# Tuning a nanobody against a Domibacillus sporulation protein

The target is a sporulation protein from Domibacillus aminovorans, or possibly one domain of it.

Target sequence: MIRVFRSLIGSVSGKASINLTLDTNEFLPGEKVNGYFSIKGGSFKQQLNRLECDLVVTGKQKQAEELIGEGITILTSRSIDPHASSRIPFTFQLPNGLTPSSNVCQYRFRTKLTFSNGDKRVDHDQIKILTSKTENISS

The binder is a nanobody, a single antibody domain whose binding loops are called CDR1, CDR2 and CDR3.

Starting sequence: QVQLVESGGGLVRTGGSLRLSCAASGSSSSSYVFKWYRQAPGLQREWIATIYISGKTRYASSVEGRFTGSRENEETVYLYLNNLEPEDTAVYYCEVFDLSEVRSYWGQGTQVTVSS

Computed backbone of the complex, before any changes:
Amino acid sequence: MIRVFRSLIGSVSGKASINLTLDTNEFLPGEKVNGYFSIKGGSFKQQLNRLECDLVVTGKQKQAEELIGEGITILTSRSIDPHASSRIPFTFQLPNGLTPSSNVCQYRFRTKLTFSNGDKRVDHDQIKILTSKTENISS
Amino acid sequence: QVQLVESGGGLVRTGGSLRLSCAASGSSSSSYVFKWYRQAPGLQREWIATIYISGKTRYASSVEGRFTGSRENEETVYLYLNNLEPEDTAVYYCEVFDLSEVRSYWGQGTQVTVSS
């Protein structure tokens, strides 16, 4: 019965997961972001229809996020086998007019998977927007 | 503090077109996300379009294909209303999200009336 018990425990999580890995998490306004999504299959086969990743912001006193830039949308019909791992490249062009990050202006990438049965998975990855400088700080 | 000026509403016949505009004034270093809403008498306010900082635009299904949003510059957007029908009669509102304040502001609205 140990095998059945472990299988039932695995089934409790049920759903595929997603994680965004970035080359760095600090940027100047207008920089290009590079990274990849890691998708790990859940307890059963799922058909992935849509992967969206958008830039959102929250203020200090707000709990709701505001979408400020639509990022990448990948329409796919990829099958995700149970417990399988896959990677999808990610790039995003940051807008030039971003305010630097602060305790009252916090940026995140919001990633959504949508499966053919309507199930959704959401992940968030905070980034920091640095102050733009006009001084010569590199050569 | 952001001030909004909405304009372009009016009376138009079925099948006609209008251009609405929304101009925000405030800090010139701020970036704005603009949203258009409408509210017909006795109904709840309905989101109809969003114009992001990049100029990319998204629409509600009720208006997609007939309405077009565009960004003129950092502080001004348009909403082109085409193939208007009596059901499009409403007060049209602009909301601006000011990124530098992480805060929204609303206009007073502009009336669009579509006669049959």

Residues are numbered sequentially along each chain, without an antibody numbering scheme. The site on the target includes strand residues V57, T58, E66 through E70 and Y107, along with loop residues G59, P95 through T99 and C105. It offers both hydrophobic side chains and the acidic pair E66 and E70.

All structures and binding outcomes here are computed, not measured. Each round makes one swap in the baseline, meaning the best design so far, and compares the result with it.

## Round 1: S104T

Q: How is the S104T variant predicted to fare against the baseline?

A: About equally. The binder's S104, in CDR3, has no steady contact with the target. Threonine keeps the hydroxyl and adds a methyl group, but only grazes the target's E66, which seems too little to matter. The starting design remains the baseline.

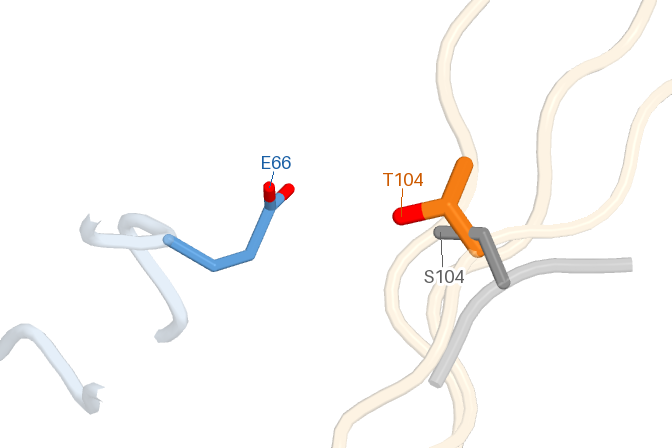
The S104T swap near the target's E66, with the old side chain in gray, the new one in orange and target residues in blue. Throughout, dashed lines are the polar contacts of just the one model drawn; the text follows the consensus of the predictions, so the two can differ.

## Round 2: D98A

Q: Is predicted binding lower or higher after D98A?

A: Higher. Neither aspartate nor alanine at this CDR3 position makes steady contact with the target, so contacts do not explain the gain. Removing a negative charge may help near an acidic site, or the loop may settle differently. D98A joins the baseline.

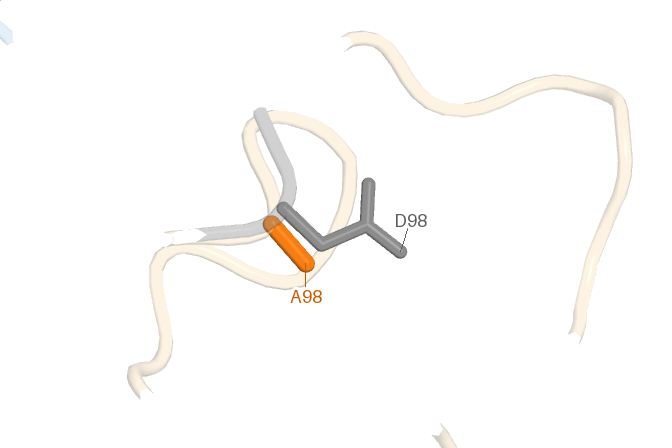
The D98A swap, with no target residue close enough to be drawn.

## Round 3: Y52H

Q: Is the Y52H variant expected to hold onto the target as well as the baseline does?

A: No, less well. In the baseline, Y52 of CDR2 lies against the target's L67, I68 and E70 and hydrogen-bonds to E70. With histidine, the complex cannot be modelled with confidence, so the new contacts are unknown. The smaller, more polar ring probably cannot cover the same surface while reaching the glutamate. Y52 stays.

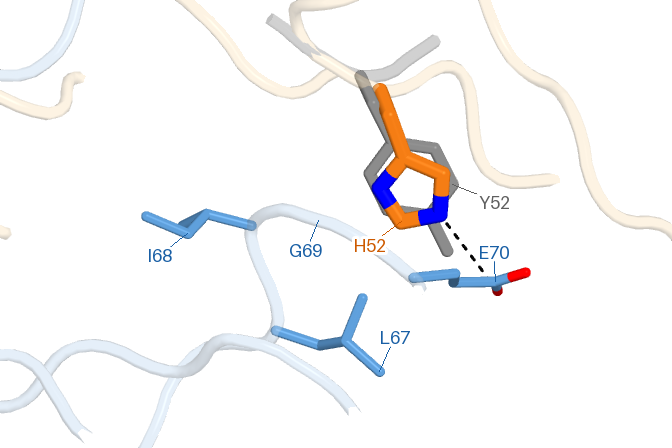
The Y52H swap beside the target's L67, I68, G69 and E70.

## Round 4: V102P

Q: Would V102P change predicted binding relative to the baseline?

A: Yes, it becomes much weaker. The binder's V102, in CDR3, rests against the target's T58, G59 and C105, and the proline variant yields no reliable bound arrangement. Proline restricts the backbone and lacks an amide hydrogen, so it may distort the loop as well as remove valine's fit. The swap is dropped.

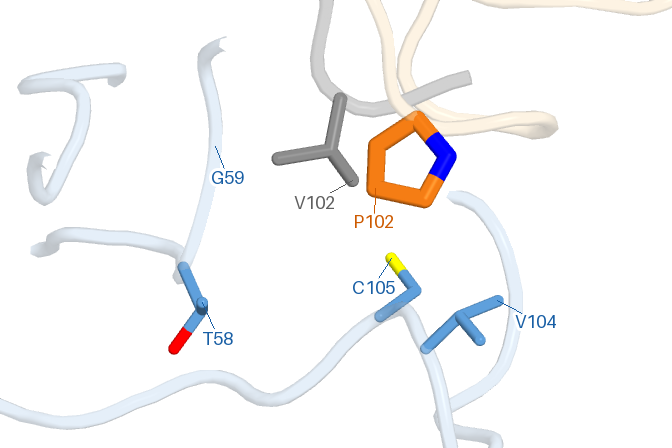
The V102P swap beside the target's T58, G59, V104 and C105.

## Round 5: L99V

Q: Would L99V disrupt binding in the model?

A: No, it greatly enhances predicted binding. Leucine at this CDR3 position touches the target's V57, I68, L98 and Y107, while the shorter valine touches the target's T99 and Y107. Meanwhile, S31 in the binder's CDR1 gains hydrogen bonds to the target's T99, involving backbone and side-chain atoms on both sides.

A plausible reading is that the smaller residue lets the binder sit differently against this target loop. Touching more hydrophobic residues need not mean a better overall fit. L99V is carried forward alongside D98A.

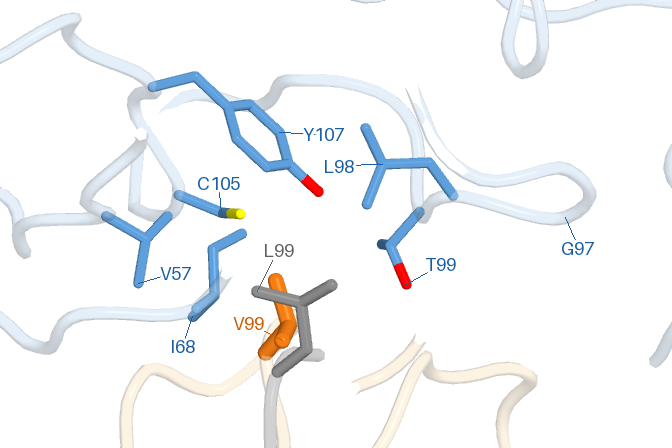
The L99V swap among the target's V57, I68, G97, L98, T99, C105 and Y107.

## Round 6: R58Y

Q: What does R58Y do to predicted binding?

A: It weakens it. The binder's R58, in CDR2, lies against the target's E70 and forms a salt bridge with it. Tyrosine still touches E70 and hydrogen-bonds to it, but carries no charge, and the salt bridge from the binder's K56 to E70 also disappears. A neutral hydrogen bond appears to be a poor substitute for charge pairing here. R58 stays.

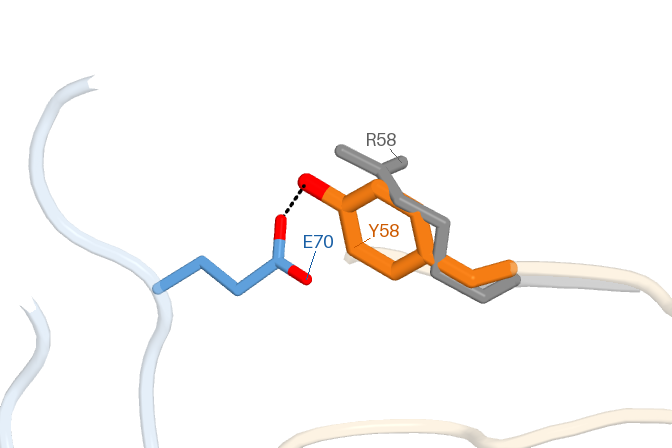
The R58Y swap beside the target's E70.

## Round 7: V33T

Q: How does the V33T variant compare with the baseline in the predictions?

A: It fares worse. The binder's V33, in CDR1, sits against the target's I68, and so does threonine. The two have nearly the same shape, but threonine has a hydroxyl in place of a methyl group. The likely cost is pressing that polar group against a hydrocarbon side chain that cannot hydrogen-bond to it. The baseline keeps V33.

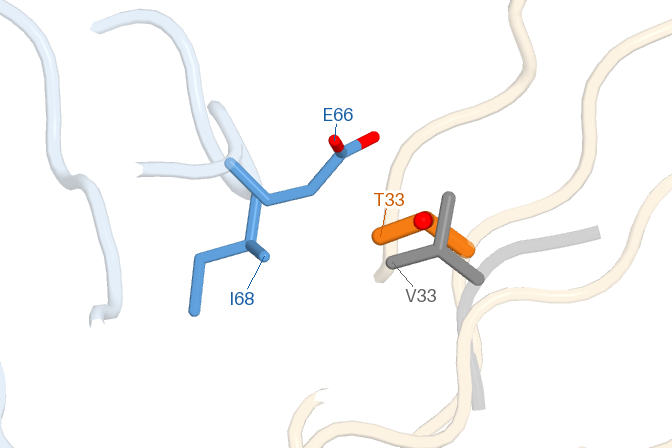
The V33T swap near the target's E66 and I68.

## Round 8: S54T

Q: After S54T, is computed binding lower or higher?

A: Higher. The binder's S54, in CDR2, has no steady target contact, and threonine only brushes the target's F92, Q93 and P95. The clearer changes are elsewhere in the binder: Y52 now touches the target's G69, I53 forms a backbone-to-backbone hydrogen bond with the target's I68, and V99 comes against I68 too.

Threonine may therefore help indirectly, by seating CDR2 better along the target strand. The baseline now carries S54T, D98A and L99V.

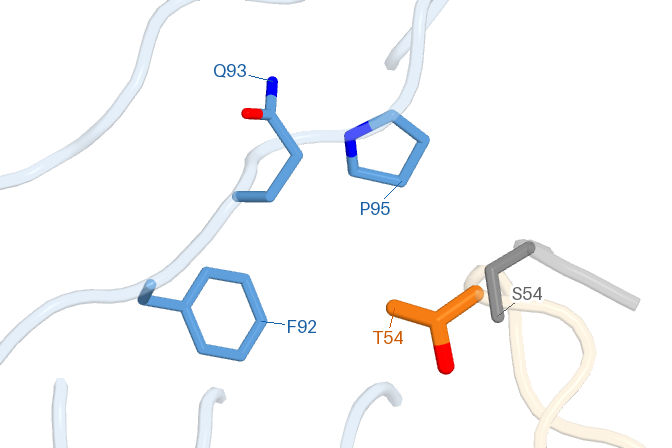
The S54T swap near the target's F92, Q93 and P95.

## Round 9: S31A

Q: In the model, does the S31A variant still grip the target as well as before?

A: No, its predicted grip is weaker. The binder's S31 hydrogen-bonds to the target's T99 through both its hydroxyl and its backbone. Alanine loses these bonds and only skims the target's G97, L98 and T99. The binder's S100 picks up a contact with T99, evidently without making up the difference. This suggests the serine hydroxyl helps anchor CDR1, and S31 is retained.

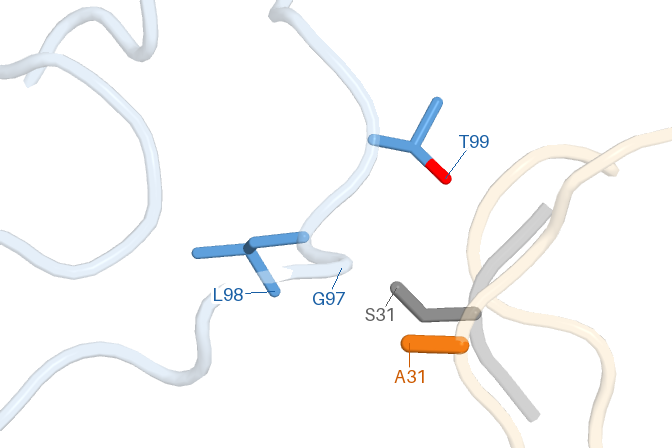
The S31A swap beside the target's G97, L98 and T99.

## Round 10: T54I

Q: Would the T54I variant be expected to bind any differently from the baseline?

A: Yes, more weakly. Where the binder's T54 barely reaches the target, isoleucine presses against the target's G69, F92 and P95 and makes a backbone hydrogen bond with E70. However, the binder's Y52 loses its contact with G69, and V99 loses its contact with I68.

Both of those arrived with threonine. Position 54 may want modest bulk, enough to seat the loop without displacing other contacts. T54 stays.

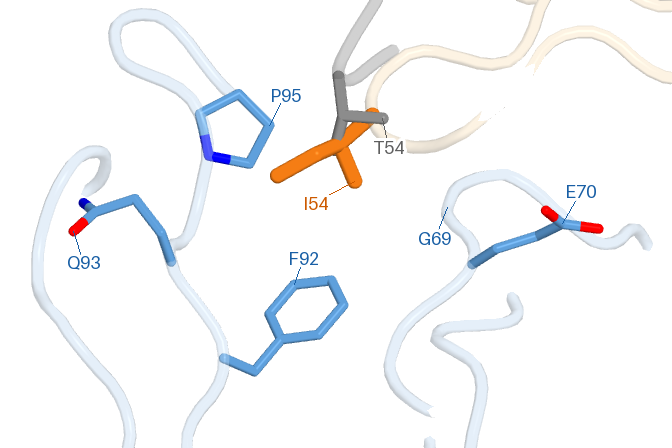
The T54I swap among the target's G69, E70, F92, Q93 and P95.

## Round 11: V99W

Q: Would V99W disrupt binding in the model?

A: Yes, predicted binding is severely disrupted. The binder's V99 nestles against the target's I68 and Y107, whereas the tryptophan variant has no dependable placement on the target. Since valine already outperforms leucine here, the simplest inference is that there is too little room for a large, rigid ring system. The swap is discarded.

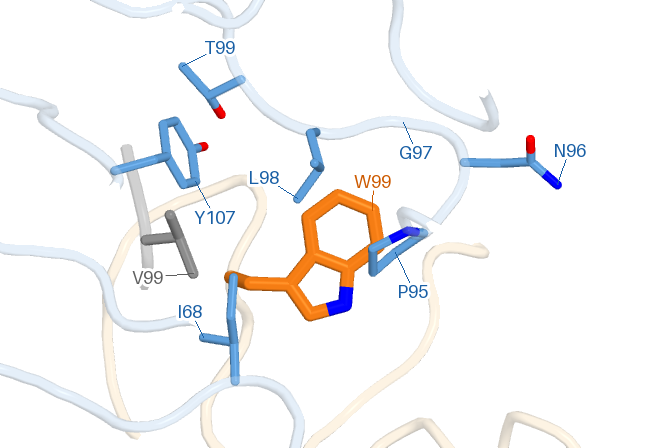
The V99W swap among the target's I68, P95, N96, G97, L98, T99 and Y107.

## Round 12: F97Y

Q: What effect does F97Y have on computed binding?

A: It weakens it. Phenylalanine and tyrosine at this CDR3 position both lie against the target's V57, E66 and I68. With tyrosine, though, the binder's R58 no longer packs closely against the target's E70, and the binder's V102 loses touch with the target's T58. The added hydroxyl gains no hydrogen bond to the target and may nudge the binder out of position. F97 stays.

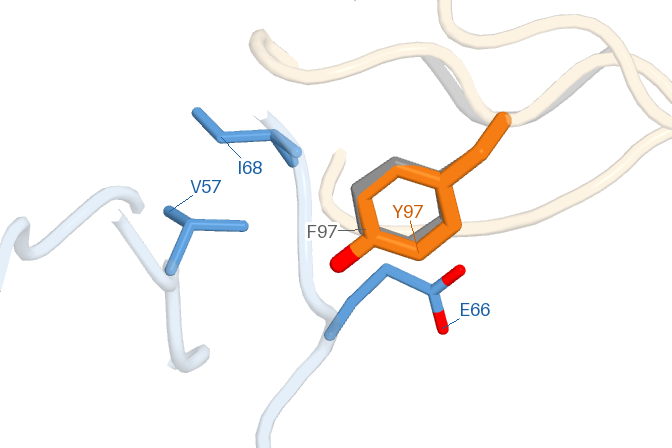
The F97Y swap beside the target's V57, E66 and I68.

## Round 13: I53T

Q: Briefly, how is the I53T variant predicted to fare against the baseline?

A: It fares worse. The binder's I53, in CDR2, touches the target's I68 and P95 and shares a backbone hydrogen bond with I68. Threonine keeps both interactions with I68 and adds a hydrogen bond from its side chain to the I68 backbone, but no longer reaches P95. The extra bond apparently does not repay the loss of isoleucine's hydrophobic fit. I53 is kept.

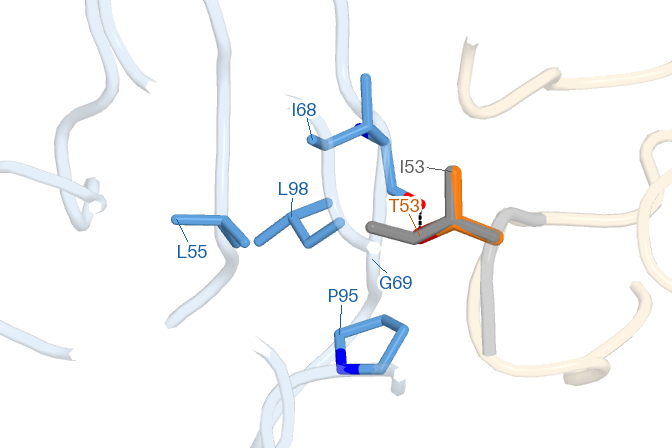
The I53T swap among the target's L55, I68, G69, P95 and L98.

## Round 14: I53L

Q: Does I53L leave predicted binding lower or higher?

A: Lower. Leucine preserves the backbone hydrogen bond and the contacts with the target's I68 and P95, yet the binder's V99 slips away from I68. Leucine has the same atoms as isoleucine but branches farther from the backbone. Together with the threonine result, this suggests position 53 needs isoleucine's particular shape as well as its hydrophobicity. The baseline is unchanged.

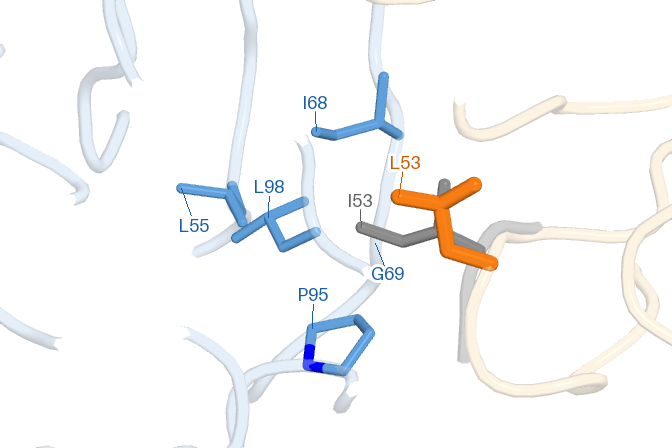
The I53L swap among the target's L55, I68, G69, P95 and L98.

## Round 15: V99L

Q: Is the V99L variant predicted to hold onto the target as well as the baseline does?

A: No, far less well. The binder's V99 touches the target's I68 and Y107, and restoring leucine extends this to the target's V57 and L98. The broader contact again goes with weaker predicted binding, this time with T54 in place. As with tryptophan, extra bulk seems to hinder the overall fit. V99 stays.

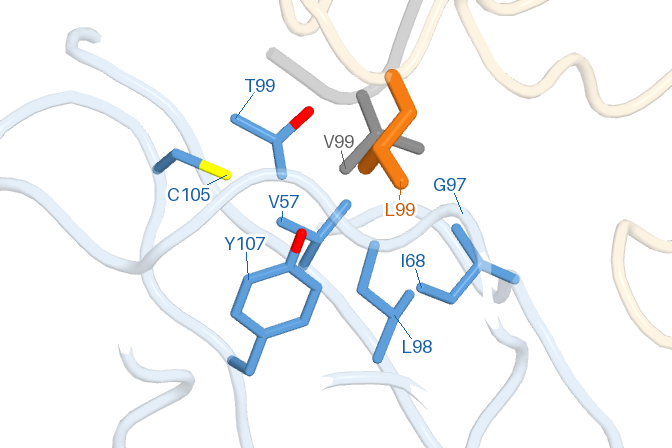
The V99L swap among the target's V57, I68, G97, L98, T99, C105 and Y107.

## Round 16: V33P

Q: Would V33P make any difference to modelled binding?

A: Yes, it becomes much weaker. The binder's V33 rests on the target's I68, and with proline no trustworthy complex emerges. Proline is largely nonpolar, but its ring may distort the end of CDR1 and fit poorly against I68. Given the threonine result, this position seems to need both a nonpolar side chain and an undisturbed backbone. V33 stays.

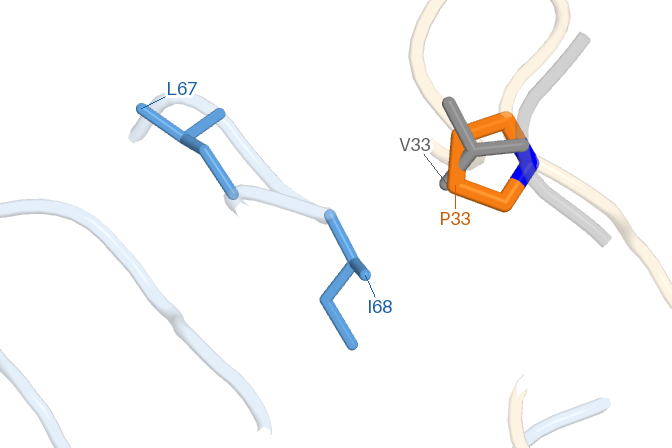
The V33P swap beside the target's L67 and I68.

## The resulting design

The best design overall carries S54T, D98A and L99V. It is predicted to bind far better than the starting nanobody, with a confidently modelled interface, and L99V gives the largest single gain.

Final sequence: QVQLVESGGGLVRTGGSLRLSCAASGSSSSSYVFKWYRQAPGLQREWIATIYITGKTRYASSVEGRFTGSRENEETVYLYLNNLEPEDTAVYYCEVFAVSEVRSYWGQGTQVTVSS

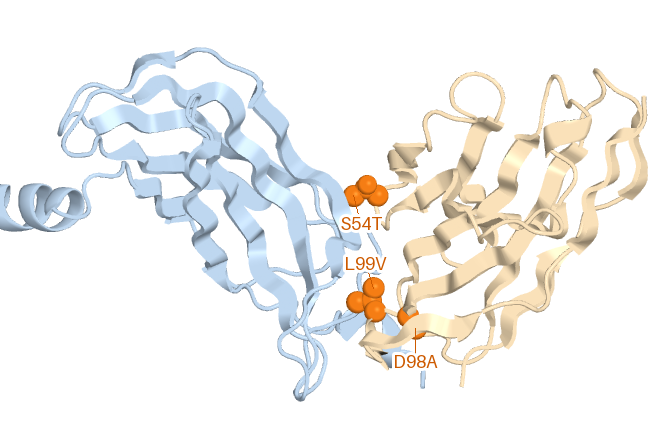
The whole final complex, with the target in pale blue, the binder in pale orange and the side chains that differ from the start as orange spheres.

## What this target wants from a binder

The predictions favor a closely fitted hydrophobic patch around the target's I68. The binder supplies valine at 33, tyrosine at 52, isoleucine at 53, phenylalanine at 97 and a compact valine at 99, while its V102 covers the target's T58, G59 and C105.

Around that patch, they favor a serine at binder position 31 to hydrogen-bond with the target's T99, and a positively charged arginine at 58 to pair with the target's E70. The binder's K35 pairs similarly with the target's E66, although no swap tests it. Threonine at binder position 54 and alanine at 98 help despite little or no direct contact.

The predictions disfavor prolines at binder positions 33 and 102, added hydroxyls at 33, 53 and 97, histidine at 52, leucine at 53, and anything tried that is bulkier than threonine at 54 or valine at 99. Above all, they favor side chains that let the whole interface fit together over those that merely add contacts of their own.